# Tuning a nanobody against a tRNA synthase domain

A glutamate on one of the target's helices stands out at this site, with several residues of the starting nanobody's CDR1 loop gathered around it. The target is a tRNA(Ile)-lysidine/2-thiocytidine synthase N-terminal domain-containing protein from Eubacteriales. All structures and binding effects here are computed, and however reasonable they look, none has been measured.

Target sequence: MDLQRLMSLLRQCMQRYDMVSAGDKIAVGLSGGKDSLTLLMGLKHLQRFYPVPYGLCAIHVGSGAPGSEADVETMRRFCEGLDVPFYFVDAKVYQIVFEIRKEKHPCSLCAKLRRGALNDKAMALGCNKIAYAHHQDDFIETSLMNLMLEGHYDCFPPVTHLDRTNLQVLRPMLMVKERDVIGFARRENLPVVKNPCPADGHTRRQDVKDFIRRSRDVFPQGRECLYASLLDYFDRNVTKNEKKRVKILRKRYFW

Starting nanobody: QVQLQESGGGLVQPGGSLRLSCAASGSRVRYNDVGWYRQAPGKQREPVAISFSSGRTSYAEPVKGRFTISRDNAQNKVYLQMNSLKPEDTAVYYCWLLRIFMESDSWGQGTQVTVSS

Predicted complex (target, then binder):
């Protein structure tokens, strides 16, 4: 995937779900992984071509892990090269939760706490939007895990309103495949840093990845149908007009 | 929608024991992180014990060796065994569940624990 394709997919997702209004200030949660670096670069280059102006900044929330300073500096230089303001927050996440820095924290709890610090910093900077780098594979895999392990037909939406903060979470990369993010990161030589978070529930996500891969032998279009169904679901829940369209489709489909 | 209902709170003398229970619905304890937080009057809510989906547990320093968190995945419940209770343990105790795949949490209504002579 080249930059032009990335910008096209971001624009399509952002327009489909009305993610951005004129004058919005968007903070990108920058983890230093391939997905967040891709998102920031894509949103920065898209600014010139998007129908309305938006501001952009990057926020990295550090875990306080020893030896992370070089990774923070790498992210800072990346943002400087893009002419995007970079902000670092040392949240000391594991000190807040339970222990002195020597104890490990599972990735899910660390991620939850980092989001709180990210949200606080974004509001302090005058941002009204936060962009997360969830991609198409995250979208499909999370929905299948919810369905098959929890018995719930749900997933994270393209846009989440945070009730207590008037802040909105945006997921502009939902149309971008993980393999294309990997290809983009390689093509652009993105300065990807390793995530220090230890393994937690990754075996379940890998099980779902393996299931989808094997299912192609029986259902060659199965993955694309899962993706299309998620878009249709959230299209129906965006506006009253979309709810009306869903009602018509359901009536026709369940004759 | 996740709902958490605590029970087992009450009044107990110093050195006594209580067992808190949390019944979860709308999400499966088996696949998620679950735990207990507490809030004393005039203080911020703080973590007490967390049982991670990986099988690991973590305890706040003041309760290590005295409190034990456990889960019953089949009944979709979480427990907190509290031994050697001290007046400092007096608080409202909240059940907590983090839906890992959604990265969103839910809270119970709380149960009062009072340790007084």
């Amino acid at each position: 995937m080249d930059l032009q394709r990335l910008m096209s997919l971001l624009r399509q997702c952002m327009q489909r779900y009305d993610m951005v209004s004129a004058g919005d200030k968007i903070a990108v949660g920058l983890s230093g992984g391939k997905d967040s670096l891709t998102l920031l670069m894509g949103l920065k280059h898209l600014q010139r071509f998007y129908p309305v102006p938006y501001g952009l900044c990057a926020i990295h929330v550090g875990s306080g892990a020893p030896g992370s300073e070089a990774d923070v500096e790498t992210m800072r230089r990346f943002c400087e090269g893009l002419d995007v303001p970079f902000y670092f927050v040392d949240a000391k996440v594991y000190q807040i939760v339970f222990e002195i820095r020597k104890e490990k924290h599972p990735c899910s709890l660390c991620a939850k706490l980092r989001r709180g610090a990210l949200n606080d910093k974004a509001m302090a900077l005058g941002c009204n939007k936060i962009a997360y780098a969830h991609h198409q594979d995250d979208f499909i895999e999370t929905s299948l895990m919810n369905l098959m392990l929890e018995g719930h037909y749900d997933c994270f939406p393209p846009v989440t309103h945070l009730d207590r903060t008037n802040l909105q979470v945006l997921r502009p990369m939902l149309m971008v495949k993980e393999r294309d993010v990997i290809g983009f990161a390689r093509r652009e030589n993105l300065p990807v840093v390793k995530n220090p978070c230890p393994a937690d529930g990754h075996t379940r996500r890998q099980d779902v990845k393996d299931f989808i891969r094997r299912s192609r032998d029986v259902f060659p279009q199965g993955r694309e149908c899962l993706y299309a169904s998620l878009l249709d679901y959230f299209d129906r829940n965006v506006t009253k007009n979309e709810k009306k369209r869903v009602k018509i489709l359901r009536k026709r489909y369940f004759w | 929608q996740v709902q958490l209902q605590e029970s087992g709170g009450g009044l107990v003398q110093p050195g006594g024991s209580l067992r808190l229970s949390c019944a979860a619905s709308g999400s499966r304890v088996r696949y998620n992180d679950v735990g207990w937080y507490r809030q004393a009057p005039g203080k911020q809510r703080e973590p007490v014990a967390i049982s991670f989906s990986s099988g690991r547990t973590s305890y706040a320093e003041p309760v290590k060796g005295r409190f034990t968190i456990s889960r019953d995945n089949a009944q979709n419940k979480v427990y907190l065994q509290m031994n050697s209770l001290k007046p400092e343990d007096t608080a409202v105790y909240y059940c907590w569940l983090l839906r890992i795949f959604m990265e969103s949490d839910s809270w119970g209504q709380g149960t009062q624990v009072t340790v007084s002579s």

Numbering runs sequentially along each chain, without an antibody scheme. Every swap is in the nanobody, and each step starts from, and is compared with, the best design so far.

## Step 1: Asp33Gln and Tyr59Asn

Asp33Gln in CDR1 with Tyr59Asn in CDR2 is predicted to be tolerated. Asp33 only grazes target Ser108 and Leu109, whereas the longer, neutral glutamine hydrogen-bonds to target Asp200, as does the binder's Ser53. Position 59 stays at the fringe, near target Phe98. The added bonds bring no net gain, and the starting design stays.

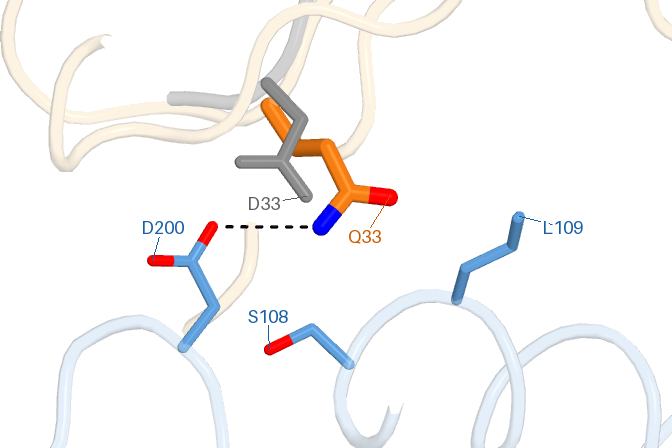
Asp33Gln near target Ser108, Leu109 and Asp200, with the old side chain gray, the new one orange and target residues blue. In every panel, a dashed line is a polar contact in that particular model; only those that persist from model to model count as bonds in the text.

## Step 2: Gly26Arg and Met102Trp

Together, Gly26Arg and Met102Trp are predicted to be severely damaging. In CDR1, the Gly26 backbone hydrogen-bonds to target His152, while Met102 in CDR3 nestles against target Asn146, Cys155 and Phe156. The variant has no reliable binding pose. Both swaps add bulk, so crowding at either spot could be responsible.

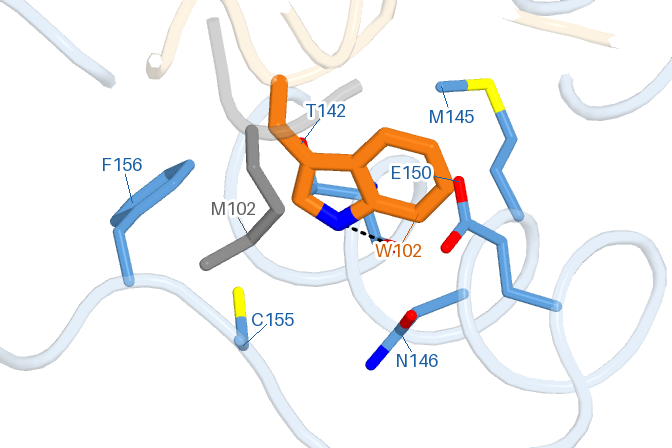
Met102Trp with target Asn146, Cys155 and Phe156.

## Step 3: Arg30Gly and Asp105Glu

The pairing of Arg30Gly and Asp105Glu is predicted to be damaging. Arg30 in CDR1 has no lasting target contact, but Asp105 in CDR3 forms a salt bridge with target Lys112. The variant's placement is uncertain. A longer acid may fit that lysine less well, or glycine may loosen CDR1.

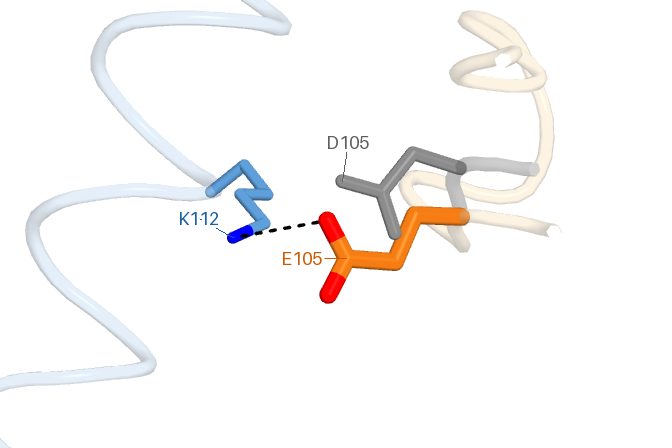
Asp105Glu beside target Lys112.

## Step 4: Arg28Tyr

Arg28Tyr, in CDR1, is predicted to be advantageous. The arginine lies against target Glu150 and bonds to it through the backbone. Tyrosine rests on both Glu150 and His152, although the hydrogen bonds from binder Gly26 and Ser27 disappear. A broad ring apparently serves this surface better than a flexible positive chain. Tyr28 is carried forward.

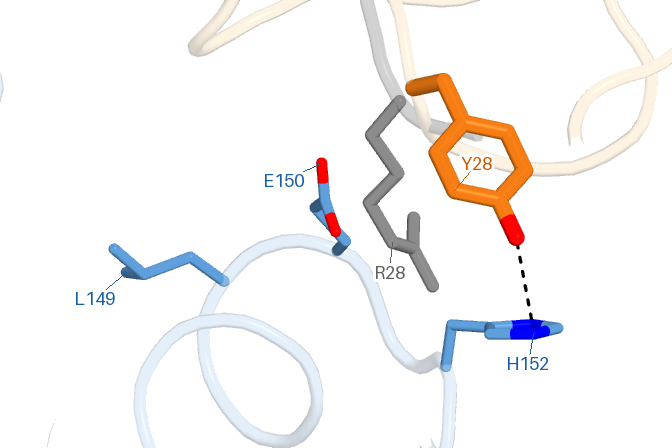
Arg28Tyr with target Leu149, Glu150 and His152.

## Step 5: Ser27Val and Met102Phe

Combining Ser27Val with Met102Phe is predicted to be severely damaging. Ser27 now only brushes target Leu149 and Glu150, while Met102 still sits against target Asn146, Cys155 and Phe156. No dependable pose emerges. A rigid ring may fail where methionine can bend, but the valine cannot be excluded as the cause.

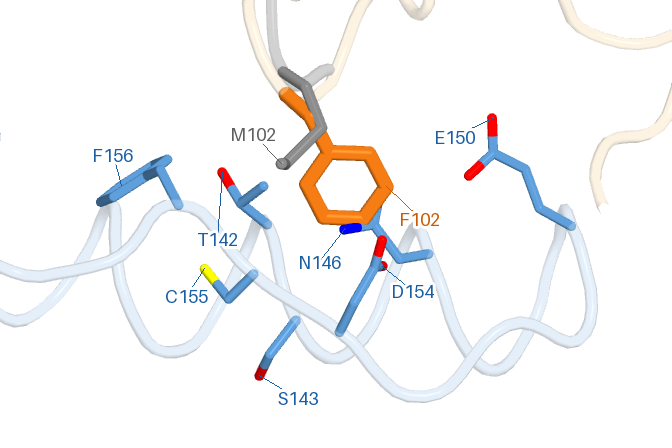
Met102Phe overlaid on the earlier design's pose, near target Asn146, Cys155 and Phe156.

## Step 6: Ser27Pro

Ser27Pro is predicted to be tolerated. Proline turns serine's glancing touch into packing against target Glu150, but the neighboring binder Tyr28 loses target His152. The gain and loss may cancel, and Ser27 stays.

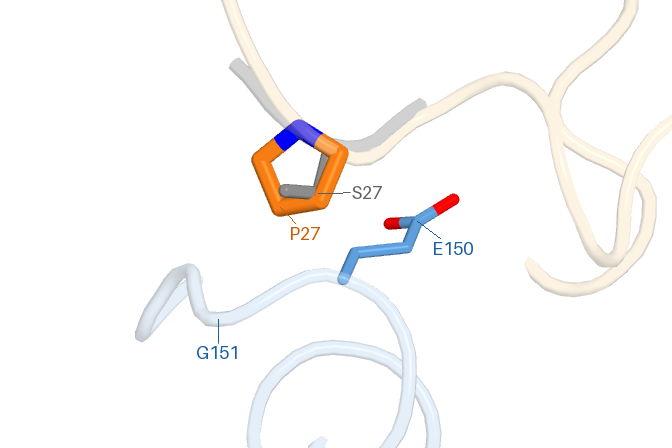
Ser27Pro beside target Glu150 and Gly151.

## Step 7: Phe101Met

In CDR3, Phe101Met is also predicted to be tolerated. Phenylalanine lies across target Met145, Leu149 and Arg204, and methionine keeps only Met145. This suggests that a hydrophobic side chain is enough here, even without a ring. With nothing gained, Phe101 remains.

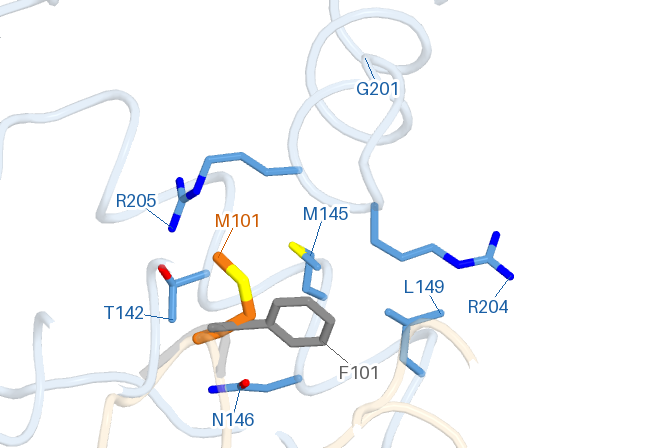
Phe101Met among target Met145, Leu149 and Arg204.

## Step 8: Asp105Gly

On its own, Asp105Gly is predicted to be severely damaging. Glycine removes the side chain that packs against target Lys112 and pairs with its charge, and the nanobody no longer settles convincingly. The salt bridge probably helps anchor CDR3, though added backbone flexibility could also contribute.

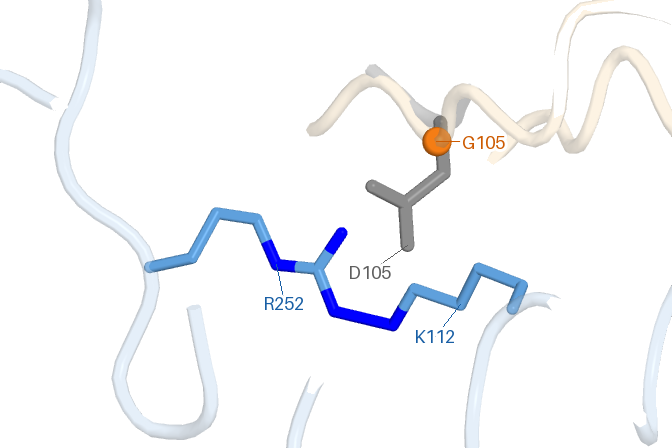
Asp105Gly overlaid on the earlier design's pose, with target Lys112 and Arg252.

## Step 9: Tyr31His and Glu103Ile

Tyr31His in CDR1 plus Glu103Ile in CDR3 is predicted to be advantageous. Histidine keeps tyrosine's contact with target Leu149. Binder Glu103, salt-bridged to target Arg115 at the start, by now only skims target Ala111, Lys112 and Arg115. Isoleucine packs against all three and Ser108, and the binder's framework Pro47 meets target Phe98.

Lysine and arginine have long hydrocarbon stems, which may explain how a hydrophobic residue suits this charged helix. The swaps are not tested separately, and both are carried forward.

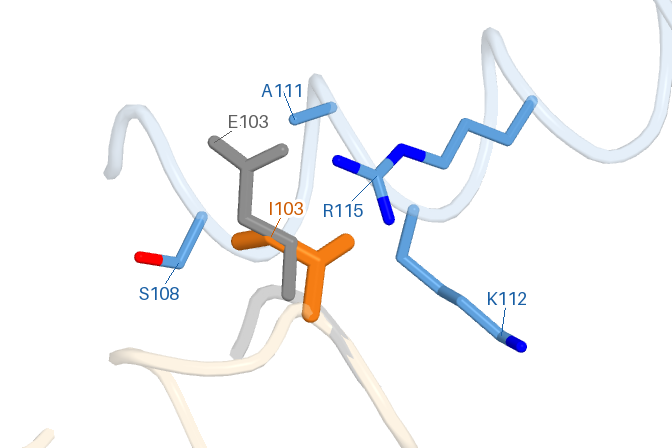
Glu103Ile against target Ser108, Ala111, Lys112 and Arg115.

## Step 10: Ser58Ala

Ser58Ala, in CDR2, is predicted to be severely damaging. The serine makes only faint contact with target Phe98, yet removing its hydroxyl leaves no trustworthy pose. The contacts do not explain this result.

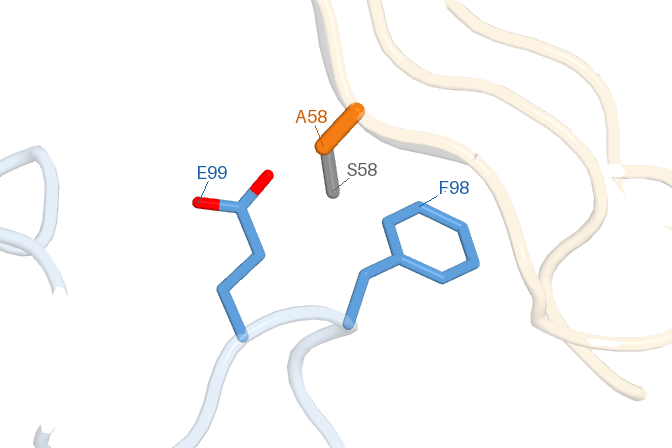
Ser58Ala overlaid on the earlier design's pose, near target Phe98 and Glu99.

## Step 11: His31Tyr and Ile103Asp

His31Tyr with Ile103Asp is predicted to be severely damaging. Position 31 touches target Leu149 either way. Aspartate forms a salt bridge with target Arg115 but gives up isoleucine's packing on Ser108, Ala111 and Lys112. Binder Trp96 also loses target Leu109, and binder Asp33 replaces Ile100 as a hydrogen-bond partner of target Ser108.

The likeliest reading is that the charge pair cannot repay the lost packing, although the tyrosine may share the blame.

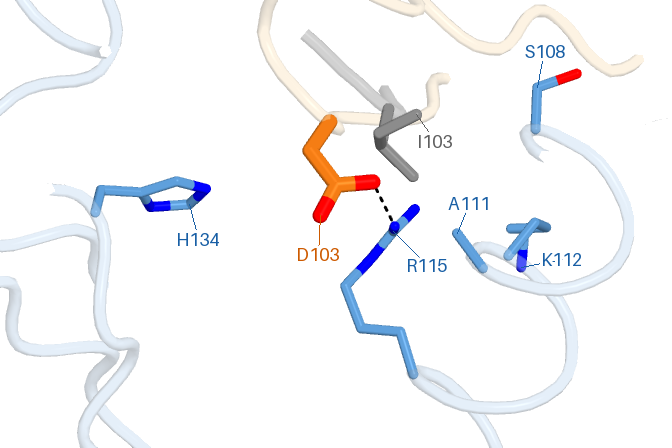
Ile103Asp with target Ser108, Ala111, Lys112 and Arg115.

## Step 12: Met102His

Met102His is predicted to be severely damaging. Methionine here contacts target Thr142, Asn146, Cys155 and Phe156, and with histidine the binding pose becomes unreliable. This time the loss belongs to position 102 alone. Together with the tryptophan and phenylalanine variants, it suggests a niche that needs a slim, flexible chain and rejects rings.

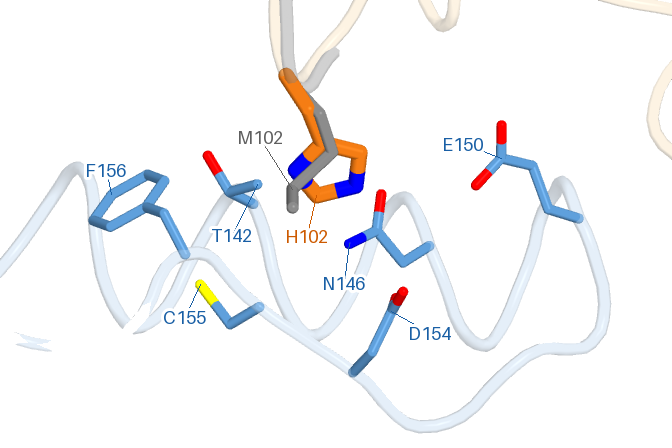
Met102His overlaid on the earlier design's pose, among target Thr142, Asn146, Cys155 and Phe156.

## Step 13: Asp33Thr

The swap Asp33Thr is predicted to be severely damaging. Aspartate has only marginal contact with target Ser108 and Leu109, and the threonine variant cannot be placed with confidence. Losing the charge seems an insufficient reason, since neutral glutamine is tolerated in step 1. Threonine's branching near the backbone might disturb the loop, but the contacts give no answer.

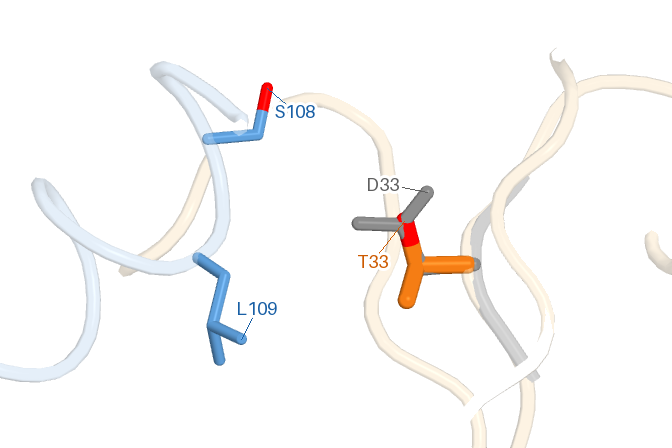
Asp33Thr overlaid on the earlier design's pose, near target Ser108 and Leu109.

## Step 14: Arg56Tyr and Ser104Glu

Arg56Tyr in CDR2 and Ser104Glu in CDR3 are jointly predicted to be advantageous. Arg56 hydrogen-bonds to the backbone of target Lys104, whereas tyrosine just grazes target Glu103. Binder position 104 has no steady contact before or after, and binder Ile100 loses its backbone bond to target Ser108.

These contacts do not account for the gain. One possibility is that a less positive binder better suits the nearby target lysines. Both swaps are carried forward.

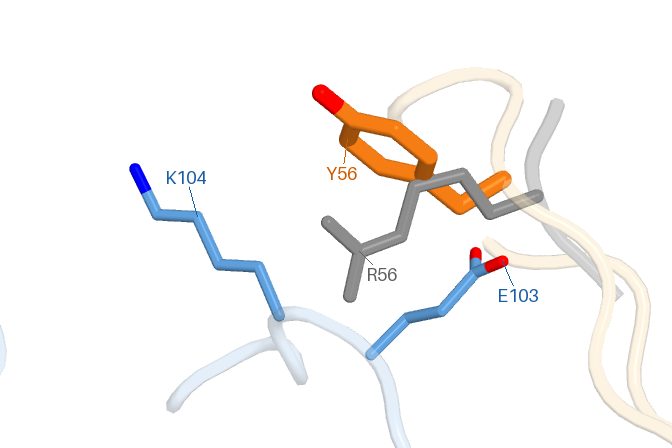
Arg56Tyr near target Glu103 and Lys104.

## Step 15: Arg30Glu and Tyr59Phe

Arg30Glu alongside Tyr59Phe is predicted to be damaging. Position 30 remains without a steady contact, and Phe59 gains only a light touch on target Phe98. Elsewhere, binder Gly26 and Ser27 regain their hydrogen bonds and Phe101 reaches target Glu150. However, binder Tyr28 loses target His152, and Arg99 loses its salt bridge to Glu150. The effect seems indirect and cannot be assigned to either swap, and neither is kept.

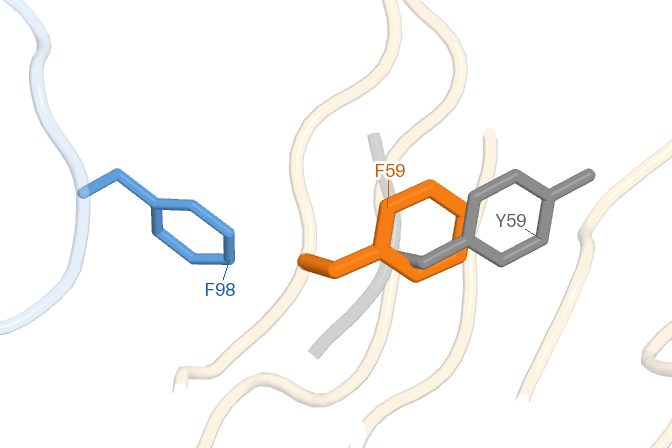
Tyr59Phe beside target Phe98.

## The resulting design

The best design overall comes from step 14 and carries Arg28Tyr, Tyr31His, Arg56Tyr, Glu103Ile and Ser104Glu. It is predicted to be a large improvement on the start, with moderate confidence in the modelled interface.

Final nanobody: QVQLQESGGGLVQPGGSLRLSCAASGSYVRHNDVGWYRQAPGKQREPVAISFSSGYTSYAEPVKGRFTISRDNAQNKVYLQMNSLKPEDTAVYYCWLLRIFMIEDSWGQGTQVTVSS

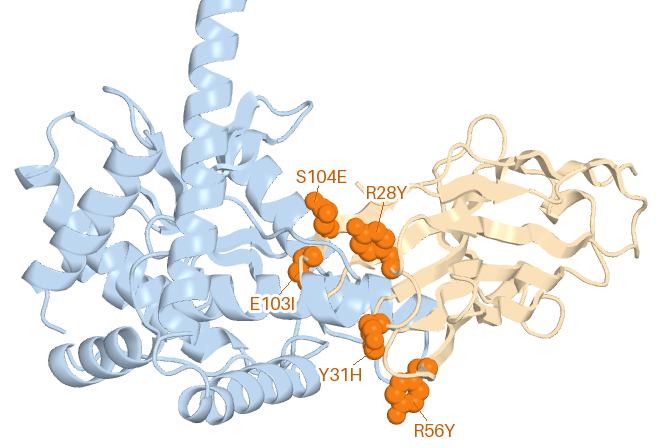
The final complex, with the target pale blue, the binder pale orange and the side chains that differ from the start as orange spheres.

## What this target wants from a binder

The predictions favor an interface carried mainly by CDR3. They call for flexible Met102 against target Asn146, Cys155 and Phe156, and a hydrophobic residue at 101 over target Met145. Along the target helix from Ser108 to Arg115, they favor the packing of Trp96, Leu98, Ile100 and Ile103, with Asp105 paired to target Lys112.

Around target Glu150, the favored arrangement has an aromatic Tyr28 that also reaches His152, a hydrogen bond from Asn32 and a salt bridge from Arg99, which also pairs with target Asp154. Binder His31 covers target Leu149, and Phe52 rests on target Pro106 and Leu109. Tyr56 and Glu104 are favored as a pair.

The predictions argue against rings at 102, removing the side chain at 105, and probably trading the packing at 103 for a short acid. They also disfavor Thr33 and Ala58, so a residue with little target contact is not necessarily free to change.